Fitting a minibinder to an acidic sheet

A tyrosine sits among the glutamates on the β-strands of a DUF1292 domain-containing protein from Clostridia. It is the only aromatic residue in a largely polar, acidic site, and that site is the target for a 79-residue helical minibinder. All structures and binding outcomes here are computed, not measured.

Target sequence: MLRITEVNIYSIDKGDDSWAVEGEILFEDDLTSAFEATYLAEEDELENLSLELDLDEEYDVRALKKWIVEAANDYED

Starting binder: SNNMTIAEIIALLTELQALIEKIIGKLEPKEAKKAQKFLNKKKKEVQKAADEGDKAALEKLLRILQIFNGFVRRLVAAQ

Folding the sequences together gives this model.
Amino acid sequence: MLRITEVNIYSIDKGDDSWAVEGEILFEDDLTSAFEATYLAEEDELENLSLELDLDEEYDVRALKKWIVEAANDYED
Amino acid sequence: SNNMTIAEIIALLTELQALIEKIIGKLEPKEAKKAQKFLNKKKKEVQKAADEGDKAALEKLLRILQIFNGFVRRLVAAQ
């Protein structure tokens, strides 16, 4: 299981029911990938999560979701 | 070789920041403002790492900004 060490958010575009999120994820061992995702605020779920790096194994999506929510709280229009 | 000095990494980061700012200047105002906000935050982190002589942090920031450069370039291409 691949661990996330840092998440950097480029932008959050808040819509009516969802947020369009762009950023990058730093994994252990200096692996880094750009990502995009849709965050469904009411459901507290990520949809359409896409990484530039071709990963097909589990990584800590719960941590990624927490980083996105925290960034959104600091990300004022 | 891959054994860069702190001074060499800082020089690359400075050059990359300038390149990214030039590319940001091609974005529409709303996107440019968001991209510049992220860059300004990272510039502060670069300055802190440079002041502390933290080579590992500088190397990580170089990686972050290389990926961000790709993102900004894709935004320009899409408008």

The tyrosine is the target's Y10, and the binder meets it with F38 from helix 2 and F68 and F71 from helix 3. Nearby, binder I64 and I67 rest against target E24. Binder K42 and K60 form salt bridges with target E6, as binder R74 does with target E52. Each trial edits the best design so far, called the current lead.

Trial 1 is F38Y, which adds a hydroxyl to a ring lying against target N8, I9 and Y10. The predicted binding outlook is strongly negative. The variant has no reliable bound arrangement, so its contacts cannot be read. One possibility is that the added polar group is awkward to accommodate so close to the sheet.

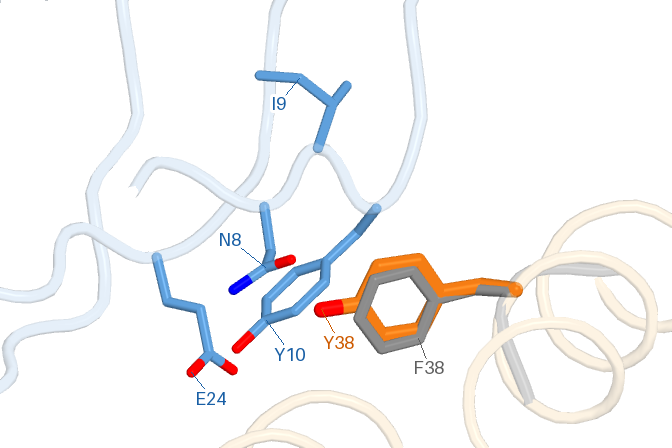
F38Y laid onto the earlier pose, with the old side chain gray, the new one orange and target N8, I9, Y10 and E24 blue. Each close-up shows one of several predicted models, with close polar atoms joined by dashes; a bond that most other predictions lack is treated as absent in the text.

Trial 2 is N69S, at a helix 3 position with no lasting contact to the target. The sequence containing it is predicted to bind more tightly, and it becomes the current lead. The serine makes no consistent contact either, so the contacts leave this gain unexplained.

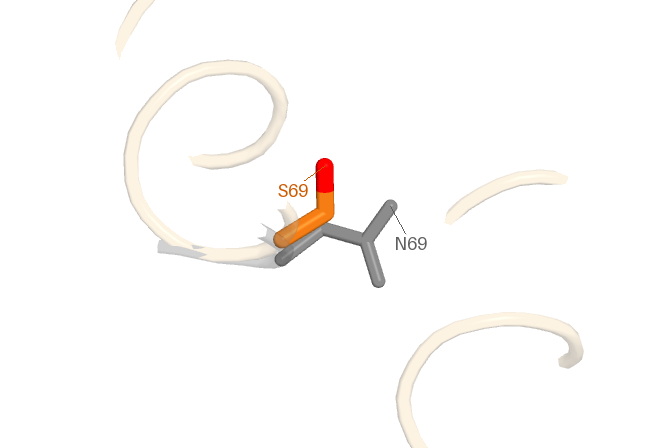
N69S, with no target residue near enough to be drawn.

Trial 3 pairs K42Q with I64R. In the current lead, K42 hydrogen-bonds to target N8, and I64 rests on target E24 and L26. The pair falls far short of the current lead in predicted binding, with no convincing placement on the target. A disturbed hydrogen bond or lost nonpolar packing could be responsible, and this trial cannot separate them.

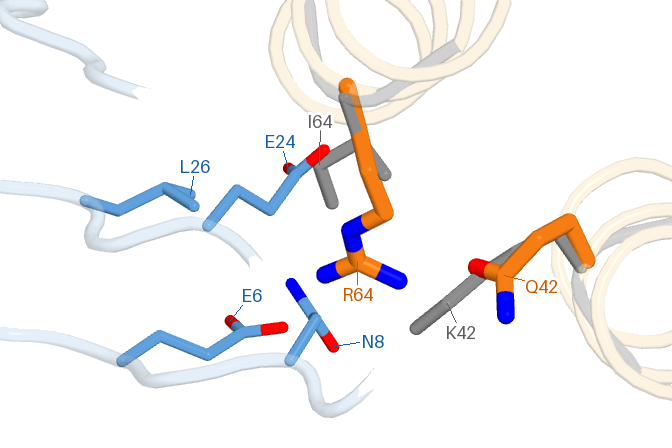
K42Q and I64R laid onto the earlier pose, near target E6, N8, E24 and L26.

Trial 4 is I67T, on helix 3, where the isoleucine touches target E24, T32 and A34. One would expect this variant to bind much more tightly than the current lead, and the edit is kept. Threonine retains those neighbors and adds target S33, although binder E31 now lies near the like charge of target E22. Still branched but smaller and more polar, threonine may suit this partly polar patch better.

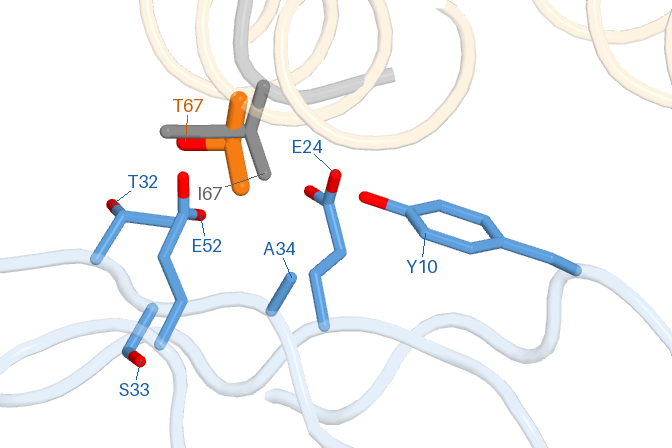
I67T among target Y10, E24, T32, S33, A34 and E52.

Trial 5 is A35Y, replacing a helix 2 alanine that has no regular partner on the target. Swapping it in is predicted to leave the binder about as good as before, so the current lead stays. The tyrosine lies against target Y10 and hydrogen-bonds to target E22. Binder E31, K34 and F71 also gain contacts, while K42 loses its hydrogen bond to target N8. Extra contacts need not add up to a better design.

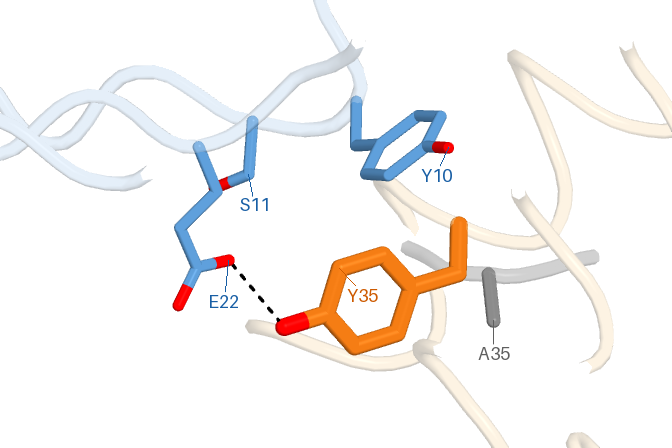
A35Y beside target Y10, S11 and E22.

Trial 6 is F71V, on helix 3, where the ring leans on target Y10 and E22. The computed outlook for binding is sharply negative, and no dependable complex emerges. Valine is probably too short to cover the surface that the ring reaches.

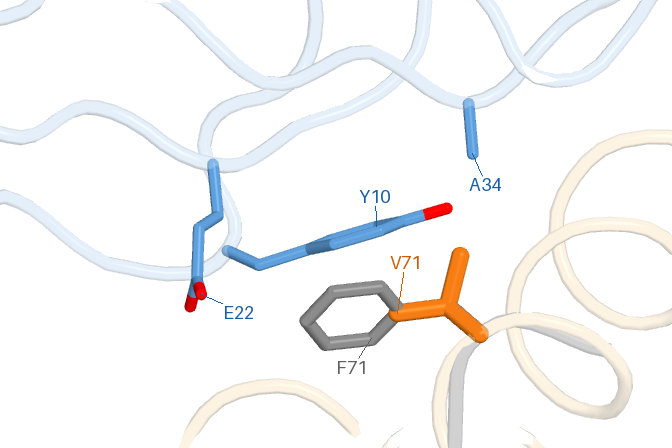
F71V laid onto the earlier pose, near target Y10, E22 and A34.

Trial 7 is I64R alone, replacing the isoleucine against target E24 and L26. This sequence is predicted to bind far more loosely, and its position on the target is uncertain. Arginine might seem a natural partner for a glutamate, but this spot appears to prefer compact nonpolar packing. The edit could account for trial 3 without any help from K42Q.

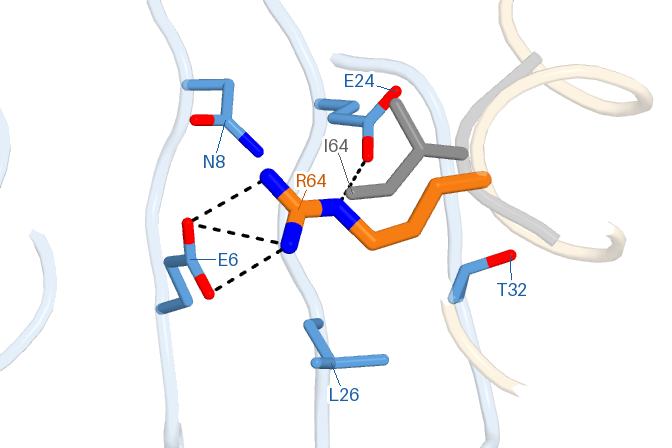
I64R with target E6, N8, E24, L26 and T32.

Trial 8 combines K26M on helix 1 with A35Y on helix 2. Neither original residue is in steady touch with the target. The pair outperforms the current lead in predicted binding, and both edits join N69S and I67T.

Binder Y35 again meets target Y10 and hydrogen-bonds to target E22, while M26 finds no lasting partner. Binder K34 gains a hydrogen bond to target S11, K37 gains one to the backbone of target D77, and F71 reaches target A34. The like-charge approach of binder E31 to target E22 disappears. Since A35Y alone is about neutral on the same background, K26M seems to help indirectly, though whether it needs the tyrosine is untested.

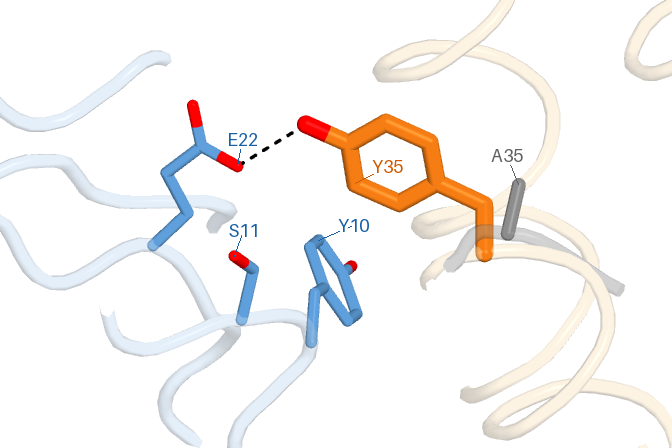
A35Y from the paired edit, with target Y10, S11 and E22.

Trial 9 makes Y35F and R74Y. Y35 touches target Y10 and hydrogen-bonds to target E22, while R74 on helix 3 forms the salt bridge with target E52. One would expect much weaker binding than the current lead's. F35 keeps the ring contact but cannot make the hydrogen bond, and Y74 only grazes target E36. Each edit removes a polar link to a glutamate, so either or both may be at fault.

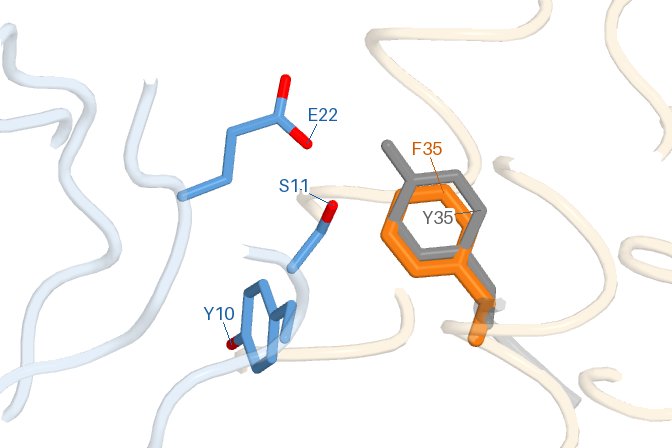
Y35F beside target Y10, S11 and E22.

Trial 10 is F38V, at the helix 2 ring that covers target N8, I9 and Y10. Swapping in valine is expected to leave a far weaker binder, and no trustworthy bound structure results. A short, branched side chain probably cannot span this stretch of strand, and valine is also less comfortable in a helix.

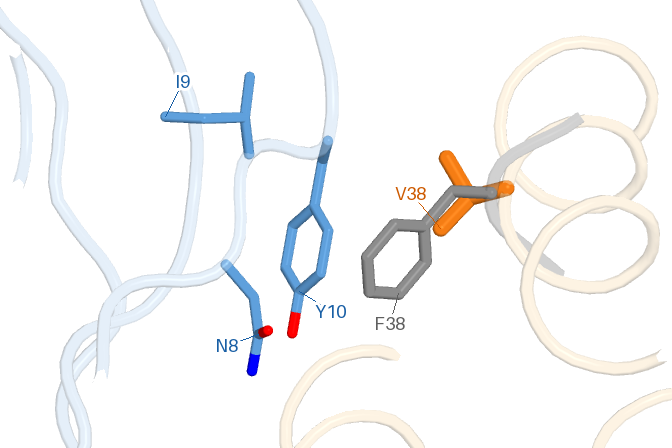
F38V facing target N8, I9 and Y10.

Trial 11 is T67L, where the threonine nestles against target E24, T32, S33 and A34. The modelled binding outlook is very poor, with no settled placement for the variant. Leucine and isoleucine both fare much worse than threonine here, suggesting that larger, wholly nonpolar side chains fit this patch badly.

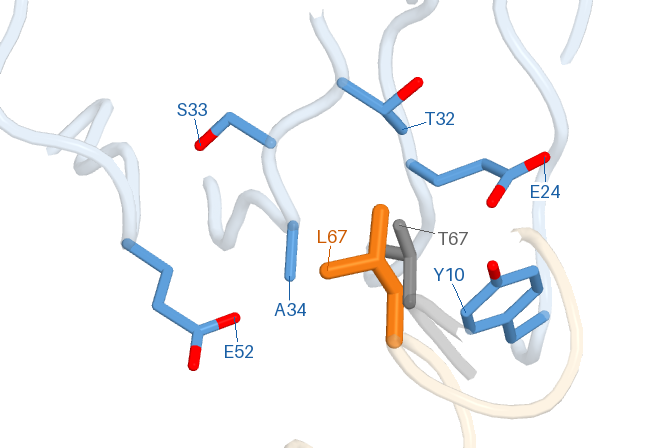
T67L among target Y10, E24, T32, S33, A34 and E52.

Trial 12 is F71L, replacing a ring that now spans target Y10, E22, A34 and E36. The sequence carrying it is predicted to bind much more loosely. Of those partners, leucine keeps only Y10, and binder K34 and K42 lose their hydrogen bonds to target S11 and N8. Taken with F71V, this suggests that the position needs the breadth of a ring as well as its hydrophobicity.

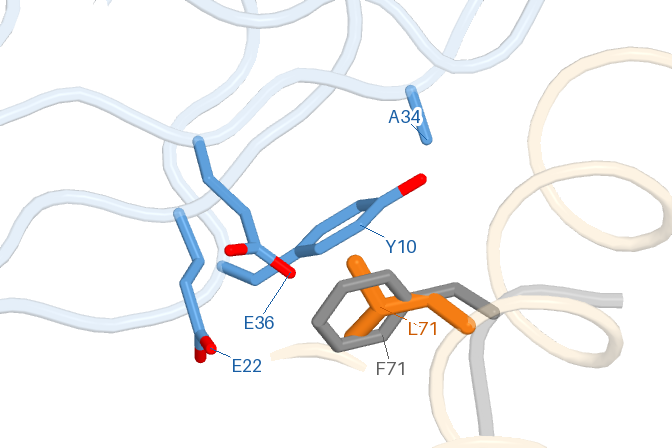
F71L with target Y10, E22, A34 and E36.

Trial 13 brings together I64Y and F71Y on helix 3. I64 sits on target E24 and L26, and F71 on target Y10, E22, A34 and E36. In predicted binding, the pair trails the current lead by a wide margin, and no clear binding mode appears. Extra bulk at 64 or a poorly accommodated hydroxyl at 71 could explain it, but neither edit is tested alone.

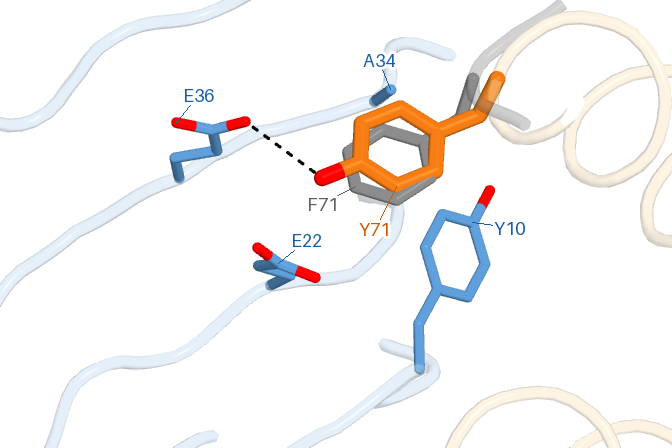
F71Y with target Y10, E22, A34 and E36.

Trial 14 makes Y35T and T67A, shrinking the residue that meets target Y10 and E22 and the one that meets target E24, T32, S33 and A34. One would expect this variant to bind far more weakly than the current lead. It cannot be placed reliably. Both edits plausibly leave gaps at the interface, though their shares of the loss are unknown.

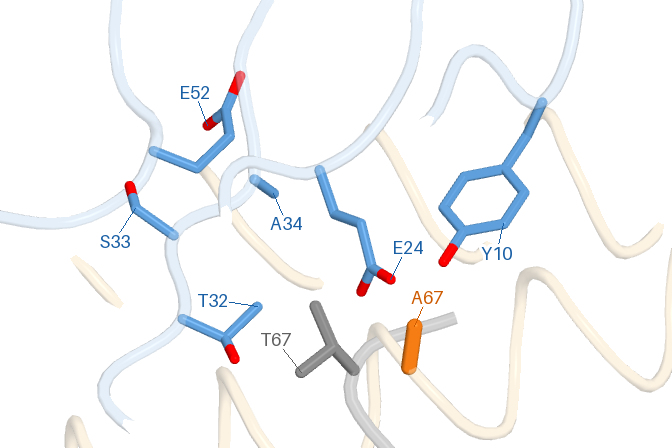
T67A among target Y10, E24, T32, S33, A34 and E52.

Trial 15 is K60H, on helix 3, where lysine forms a salt bridge with target E6 and lies along target L26. Swapping in histidine is predicted to leave a weaker binder. H60 hydrogen-bonds to E6 but gives up the salt bridge and the L26 contact. Other contacts shift too, including a new salt bridge from binder K34 to target D13. Shorter and mostly uncharged, histidine seems only a partial substitute for lysine.

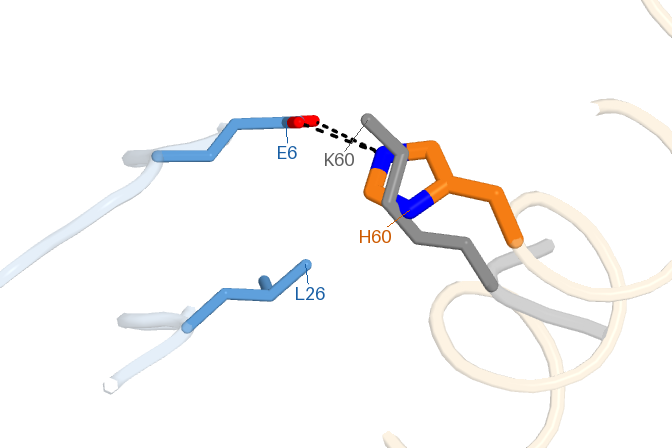
K60H beside target E6 and L26.

Trial 16 is F38Y again, now in the current lead, where the phenylalanine still covers target N8, I9 and Y10. The predicted binding outlook is negative, though less so than in trial 1. Tyrosine keeps those contacts and hydrogen-bonds to target E24. However, binder T67 loses touch with that glutamate, and K34 and K42 lose their bonds to target S11 and N8. Making room for the hydroxyl may cost more than its new bond returns.

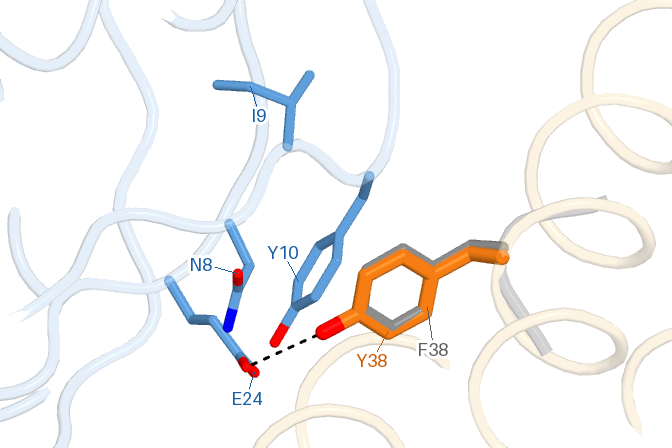
F38Y with target N8, I9, Y10 and E24.

Trial 17 combines K42M and F68P. K42 hydrogen-bonds to target N8, while F68 presses against target Y10 and hydrogen-bonds to it through the backbone. The pair is computed to underperform the current lead badly, with no well-defined complex. Methionine lacks lysine's hydrogen-bond donor, and proline removes the ring and may distort helix 3. Either could contribute.

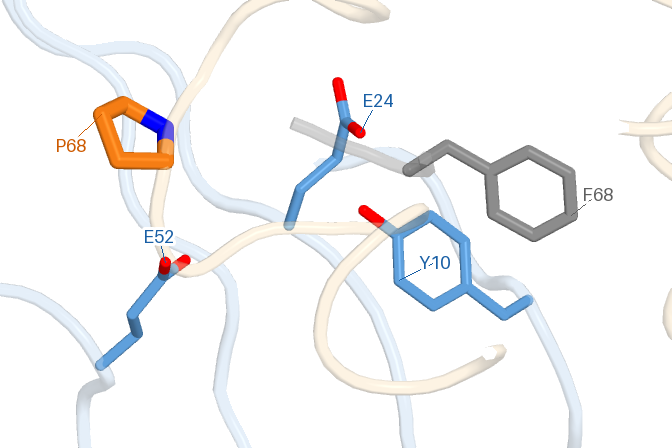
F68P laid onto the earlier pose, near target Y10, E24 and E52.

Trial 18 is F68D, changing only that helix 3 partner of target Y10. One would expect the variant to bind much more weakly than the current lead, and it finds no assured position on the target. Aspartate removes the aromatic surface and brings negative charge toward an acidic face, both plausible penalties.

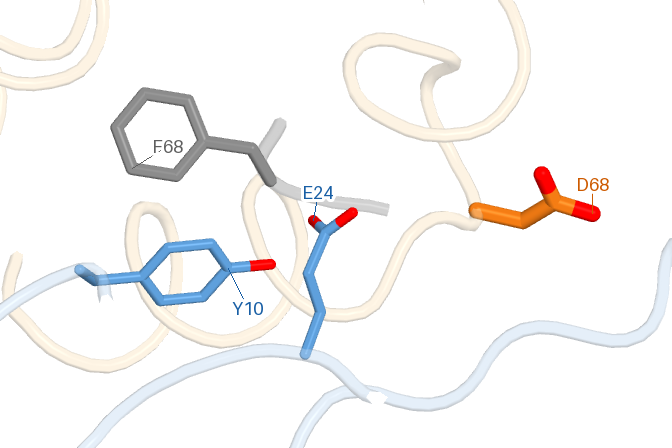
F68D laid onto the earlier pose, near target Y10 and E24.

The best design overall comes from trial 8 and carries K26M, A35Y, I67T and N69S. It is predicted to bind far better than the starting design, and its interface is modelled with confidence.

Final binder: SNNMTIAEIIALLTELQALIEKIIGMLEPKEAKKYQKFLNKKKKEVQKAADEGDKAALEKLLRILQTFSGFVRRLVAAQ

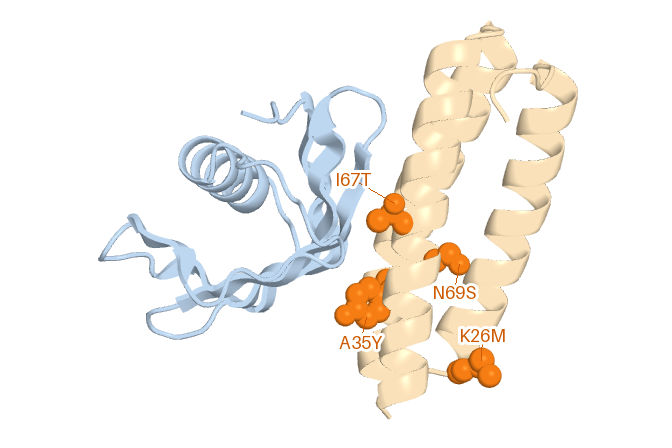
The whole final complex, with the target pale blue, the binder pale orange and side chains that differ from the start as orange spheres.

The predictions favor a binder that surrounds target Y10 with aromatic rings: phenylalanine at 38, 68 and 71, joined by a tyrosine at 35 that reaches target E22 and comes with a gain when paired with M26. Beside this cluster, they favor compact, nonpolar isoleucine at 64 over target E24 and L26, and small, polar threonine at 67 against target T32, S33 and A34. Serine at binder position 69 also helps, for reasons the contacts do not reveal.

Around the edge, the favored design offers long, positively charged side chains. Binder K60, R63 and R74 pair with target E6, D30 and E52, while binder K34, K37 and K42 supply hydrogen bonds, although only K60 among these is tested on its own. The predictions argue against trading the central rings for aliphatic or acidic side chains, adding a hydroxyl at 38, or placing histidine at 60, arginine at 64 or a bulky nonpolar residue at 67.